Sequence changes in a nanobody against a Lysinibacillus phage tail tube protein

The target is a phage tail tube protein from Lysinibacillus.

Target sequence: MIFNFKDSVSVVGGIILTGFMDGTPVEAEKNEDTFSQHVGADGAVTYNESADETGTFTFTLKQDSSVLPMLDALLKSKEPFNVSITDSKRKKRVSGLNCHFSKNPTFSRGAEVDAVEYTILAAQYKED

Starting nanobody, numbered sequentially along the chain: EVQLVESGGGLVQPGGSLRLSCAASGFTFLFNVMSWVRQAPGKGLEWIGRIFGGGITEYNPSLESLVTISRDNSKNTLYLQMNSLRAEDTATYYCARDLGFADFSDYFNFDYWGQGTTVTVSS

In silico complex, binder last:
């Protein structure tokens, strides 16, 4: 799911995120399909509902964003945290419980502004 | 073990002021959103407001002019300043650890609650 920064609020571990890159700076996704399909040798179809409730959040910020020091402290703490993204105009919310950063952030050089990308894994991912 | 302990409640006259405190332990206070919630006798819960780790606040619009939420991260303490108190502000006041979701219509957004401190506004 892709969010418009202007219409949404993103909160990571009690930090309101600011200083987003342009383009697609906020992405949220459930990691597994809700159902999977198995086709037997006789052509019979079985659907299984996945028990995997995990999800992934990706936030891309400008390297000069004022929130980076707090995000770095949160990453280094290795403490679990929660994530939420709320689009007030579309009345949609995506949340993650018991989250951790999956890796150190990825830094990239842009044409005018340098970026940093954070990848966060959620143990419980929910879209409302 | 997460613990939240409210204090500062008591009897106050109409028009008075009161500051409530909430001492937090067992978690990293800085990385957590904190809320104040109240419950008047015989009534449902009413969200007062919250404060993010960096100090940004959000308030229930109906109470915004009457309250101020602050935090001292060096003391792991959350505060609620209330002014111009009225009889209808009589309630038990709770601090709660807030999951940080932007929509507060669902009180499932709080995972730990204090025991509460009672404020009585009476002449």
């Amino acid at each position: 799911m892709i969010f418009n920064f202007k219409d949404s609020v993103s909160v990571v571990g009690g930090i309101i995120l600011t200083g987003f890159m342009d383009g697609t700076p906020v992405e949220a996704e459930k990691n597994e399909d809700t159902f999977s399909q198995h086709v037997g040798a006789d052509g019979a179809v079985t659907y299984n509902e996945s028990a995997d409730e995990t999800g992934t959040f990706t936030f891309t910020l400008k390297q000069d964003s004022s929130v980076l020091p707090m995000l770095d402290a949160l990453l280094k703490s290795k403490e679990p945290f929660n994530v939420s993204i709320t689009d007030s105009k579309r009345k949609k919310r995506v949340s993650g419980l018991n989250c951790h950063f999956s890796k150190n952030p990825t830094f990239s050089r842009g044409a005018e502004v340098d970026a940093v990308e954070y990848t966060i894994l959620a143990a419980q991912y929910k879209e409302d | 073990e997460v613990q939240l302990v409210e204090s500062g409640g008591g009897l106050v006259q109409p028009g008075g002021s009161l500051r409530l405190s909430c001492a937090a332990s067992g978690f990293t206070f800085l990385f957590n959103v904190m809320s104040w919630v109240r419950q008047a006798p015989g009534k449902g819960l009413e969200w007062i407001g919250r404060i993010f780790g960096g100090g940004i606040t959000e308030y229930n619009p109906s109470l915004e002019s009457l309250v101020t939420i602050s935090r001292d991260n060096s003391k792991n303490t959350l505060y609620l300043q209330m002014n111009s108190l009225r009889a209808e502000d009589t309630a038990t006041y709770y601090c709660a650890r807030d999951l940080g979701f932007a929509d507060f219509s669902d009180y499932f957004n709080f995972d730990y609650w204090g025991q509460g401190t009672t404020v009585t506004v009476s002449s």

All structures and effects on binding described here come from computation, and none has been measured in an experiment.

The first mutant, F31Y in the binder's CDR1, has lower predicted affinity than the starting design. Neither can be placed reliably on the target, so contacts cannot explain the difference.

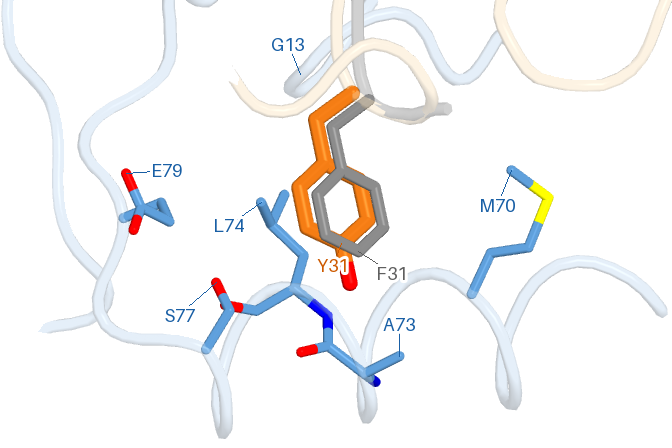
F31Y is shown near target M70, A73, L74 and S77, with the old side chain in gray, the new one in orange and target residues in blue. Dashes in these pictures mark polar contacts in a single prediction; the text counts only contacts that most of the models share.

A102Y, in CDR3, is predicted to stabilize the complex and becomes the best design so far. The binder now takes a defined position, with Y102 resting against target V9, V11 and T86. The ring probably covers nonpolar surface on these strands that alanine is too short to reach.

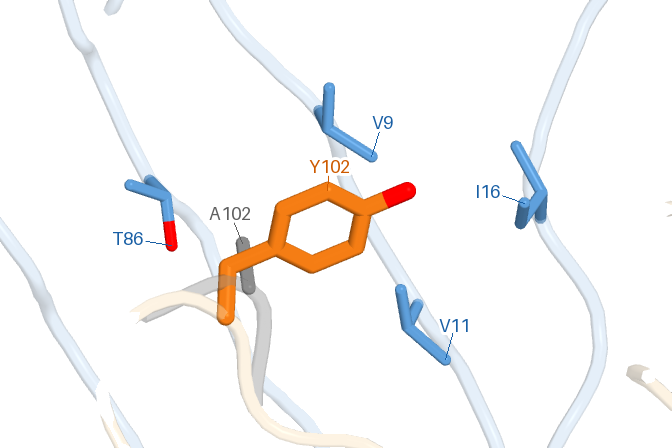
A102Y is shown with target V9, V11, I16 and T86.

Adding F104W in CDR3 leaves predicted affinity about the same, and the change is not kept. Binder F104 has no persistent partner, whereas W104 lies against target T86, K91, K92 and R93. Extra contact with this polar, basic patch brings no evident benefit.

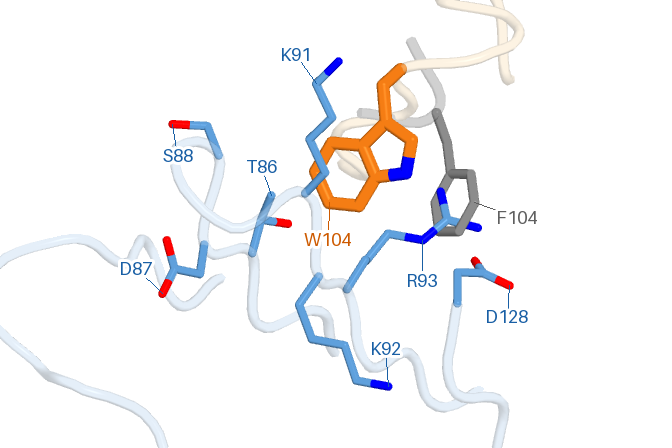
F104W is shown near target T86, K91, K92 and R93, with the old binder laid onto the new pose.

F31N/D103N is predicted to destabilize the complex greatly. In the best design so far, binder F31 sits against target helix residues A73, L74 and S77, and binder D103, in CDR3, forms a salt bridge with target R93. The mutant has no reliable placement. Losing the hydrophobic ring, the negative charge or both could be responsible.

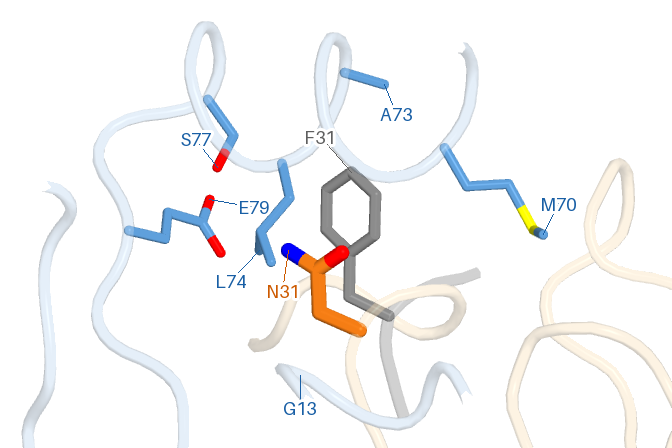
F31N is shown with target A73, L74, S77 and nearby residues.

With I56H/L99V, predicted affinity is essentially unchanged, and neither change is retained. In CDR2, H56 meets target I16 just as isoleucine does. In CDR3, V99 replaces a glancing contact with target N82 by a hydrogen bond from its backbone. Elsewhere, the backbone of binder Y102 gains a bond to target S84 while binder F31 loses target S77, so gains and losses may cancel.

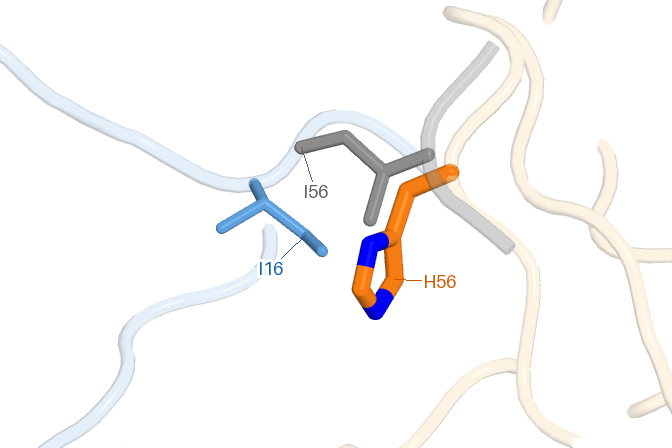
I56H is shown beside target I16.

Predicted affinity is much lower for F52T in CDR2. Binder F52 covers target V11 and I16, and with threonine the binding arrangement becomes uncertain. A small polar side chain probably cannot replace the ring against these hydrophobic residues.

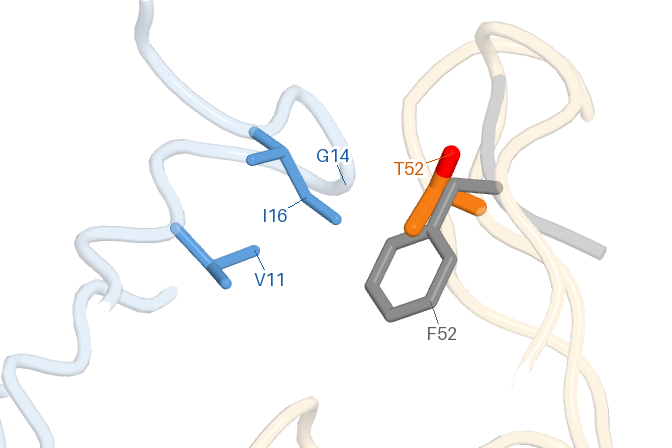
F52T is shown with target V11, G14 and I16.

The CDR1 mutant T28F/F31Y has little effect on predicted affinity and is set aside. Binder position 28 trades a hydrogen bond to target E79 for packing against S77 and E79. Binder Y31 keeps target L74, exchanges A73 and S77 for G13, I15 and M70, and hydrogen bonds to the backbone of M70 and L74. Tyrosine is tolerated here, unlike in the first mutant, but either T28F or the A102Y background could account for that.

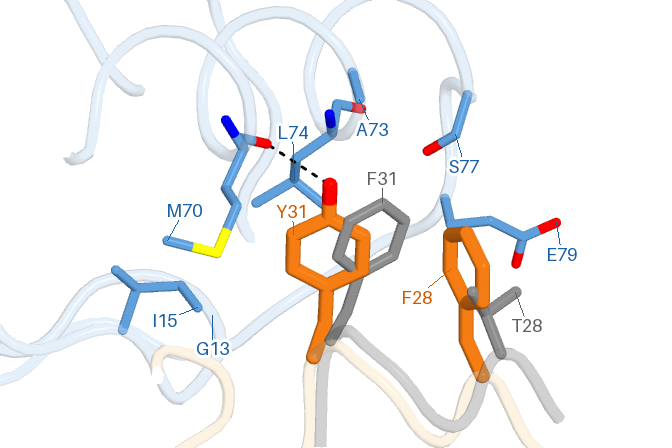
T28F/F31Y is shown with target G13, I15, M70, L74, S77 and E79.

G54Y/F104E is predicted to stabilize the complex greatly, and both changes join A102Y in the best design so far. In CDR2, G54 only grazes target M70, whereas Y54 lies against both I15 and M70. Binder F31 gains contacts with target G13 and E79 and a backbone hydrogen bond with G14, although it loses A73, and binder L30 loses target M70. Neither residue at binder position 104 has a lasting contact, which points to the new hydrophobic packing as the likelier cause, though this mutant does not separate the changes.

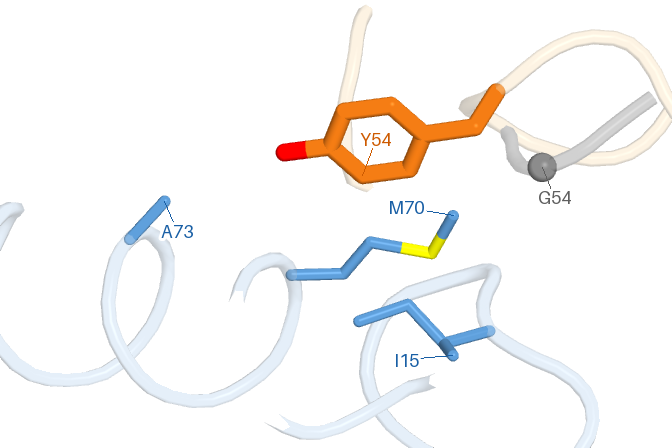
G54Y is shown with target I15, M70 and A73.

Y54D gives much lower predicted affinity. Binder D54 still touches target M70 but no longer reaches I15, and binder F31 loses target G13, S77 and the bond with G14. This suggests that the nonpolar patch suits a broad ring better than a short, charged side chain.

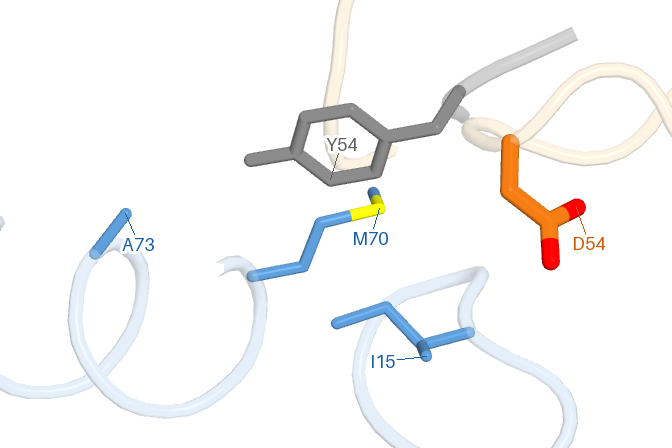
Y54D is shown with target I15, M70 and A73.

The CDR3 mutant G100T/N109D is predicted to destabilize the complex severely. The backbone hydrogen bond at binder position 100 moves from target S84 to R93, and binder D109 lacks the bond that N109 makes to R93. The binder shifts, and its F31 loses target G13, G14 and E79. The added negative charge yields no salt bridge, and either change could drive the loss.

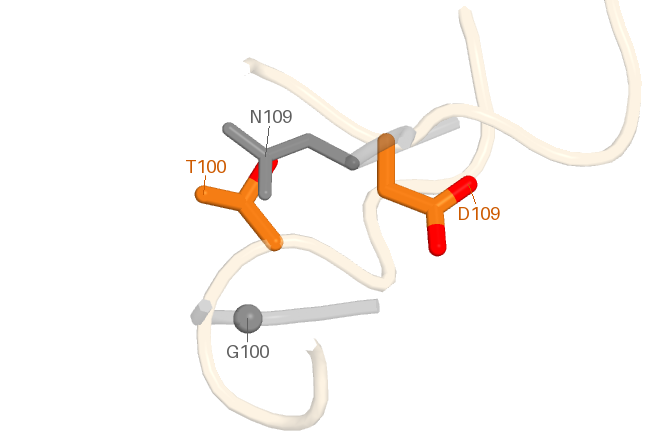
G100T/N109D is shown with the old binder laid onto the new pose and no target residue close enough to draw.

For L99I, predicted affinity is far lower. Binder I99 touches target L97 but lacks the hydrogen bond from the L99 backbone to target S84, and binder F31 again loses target G13, G14 and E79. The change may disturb how the loops sit. Branching next to the backbone is not a sufficient explanation, since valine was tolerated in the earlier I56H/L99V mutant.

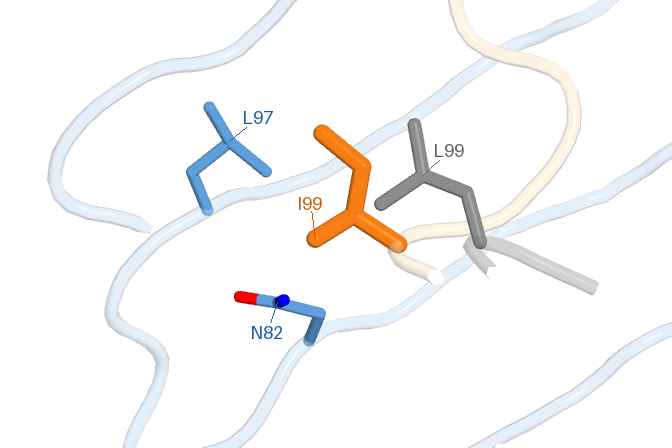
L99I is shown with target N82 and L97.

G53S, in CDR2, has higher predicted affinity and is carried forward. Binder S53 preserves the main-chain hydrogen bond with target G14, rests against that residue and adds hydrogen bonds to the backbone of G13 and G14. A small hydroxyl seems well suited to the exposed backbone of this glycine pair. The gain comes even though binder F31 loses its bond with target G14 and its contact with E79, and binder L99 its bond to target S84, so those interactions are not essential in themselves.

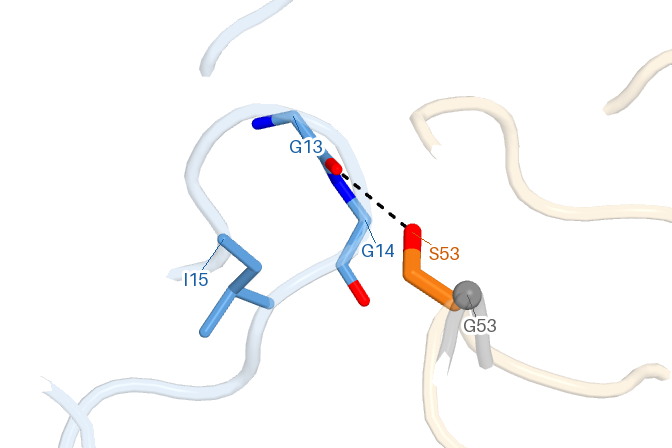
G53S is shown with target G13, G14 and I15.

The reversion E104F makes little difference to predicted affinity, so glutamate stays. In the best design so far, binder E104 now touches target T86 and forms a salt bridge with R93, while F104 has no consistent partner. Backbone bonds from binder L99 and Y102 to target S84 and T86, respectively, may compensate. The result supports G54Y as the main source of the gain from G54Y/F104E.

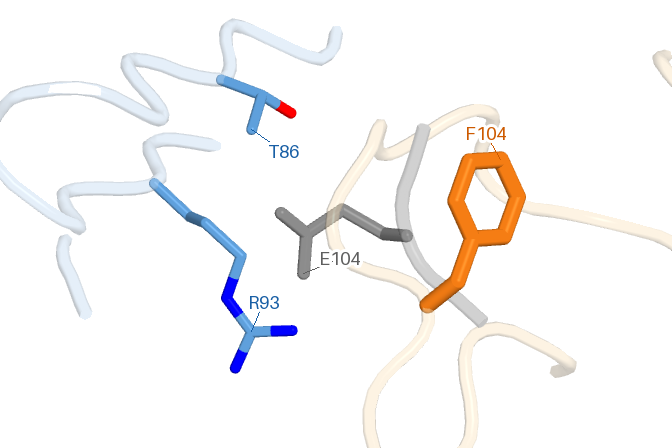
E104F is shown with target T86 and R93.

F31M/N32Y, in CDR1, is predicted to destabilize the complex. Binder M31 keeps target L74 and gains E79 and a backbone bond with G14, but gives up A73 and S77. Binder N32 only brushes target G13, and Y32 extends such faint contact to G14, P80, F81 and N82. Poorer coverage of the target helix is a plausible cause, although the two changes are not separated.

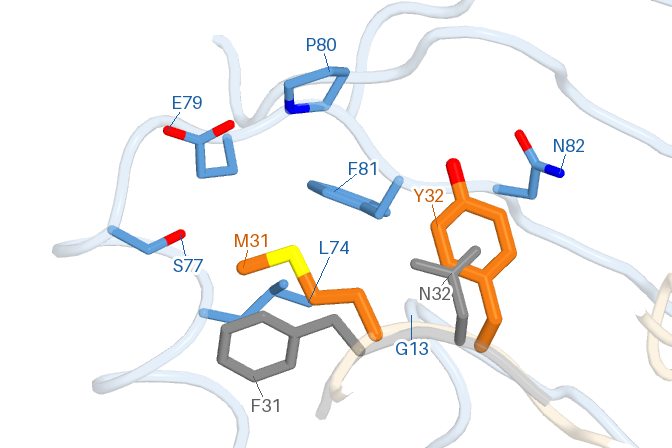
F31M/N32Y is shown with target G13, L74, S77 and E79 through N82.

L99T/G100Y lowers predicted affinity. Binder T99 exchanges packing against target N82 and L97 for a backbone hydrogen bond to N82. Binder Y100 lies against target V11 and S84 but lacks glycine's backbone bond to S84. The binder shifts, gaining some contacts while its T28, F52 and F101 lose packing with target E79, G14 and S84, respectively. A bulky replacement for glycine may force this movement, but L99T could also contribute.

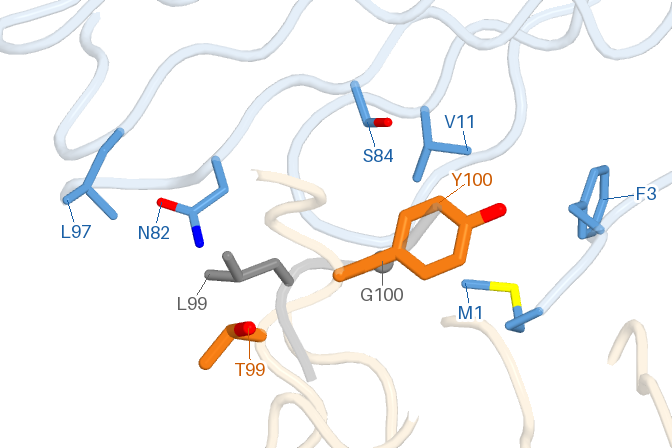
L99T/G100Y is shown with target V11, N82, S84 and L97.

The best design overall is G53S/G54Y/A102Y/F104E. Its predicted affinity is much higher than that of the starting nanobody, and its interface is modelled with moderate confidence.

Final sequence: EVQLVESGGGLVQPGGSLRLSCAASGFTFLFNVMSWVRQAPGKGLEWIGRIFSYGITEYNPSLESLVTISRDNSKNTLYLQMNSLRAEDTATYYCARDLGFYDESDYFNFDYWGQGTTVTVSS

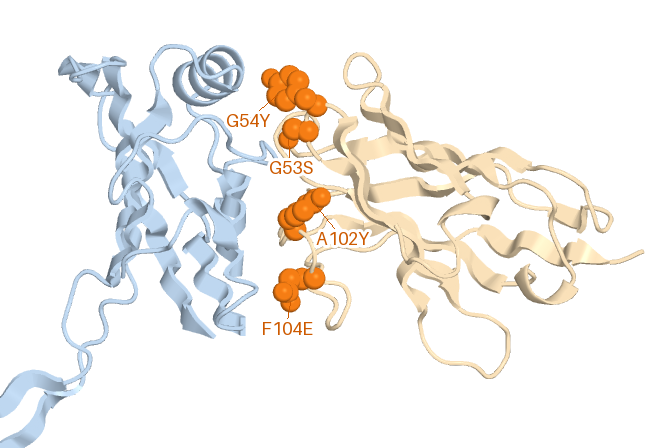
The whole final complex is shown with the target in pale blue, the binder in pale orange and the side chains that differ from the start as orange spheres.

Against this target, the predictions favor aromatic side chains on nonpolar patches: binder F52 on target V11 and I16, binder Y54 on target I15 and M70, and binder Y102 on target V9 and I16. They also favor a small hydrogen bond donor, serine, at binder position 53, facing the backbone of target G13 and G14. Binder F31 covers the target helix at A73, L74 and S77, and no mutant replacing it improves predicted affinity. In CDR3, the predictions support keeping L99 against target N82 and L97, and G100 bonded to target S84, although this glycine is only changed alongside other residues. Binder F101 spans target S84, I85 and R93 through S95, but is untested.

Binder position 104 accepts either an aromatic or an acidic side chain, and positions 28 and 56 appear tolerant in paired changes. The predictions argue against threonine at binder position 52, aspartate at 54 and isoleucine at 99, and more tentatively against removing the ring at 31 or enlarging G100. Additional contacts alone do not reliably raise predicted affinity.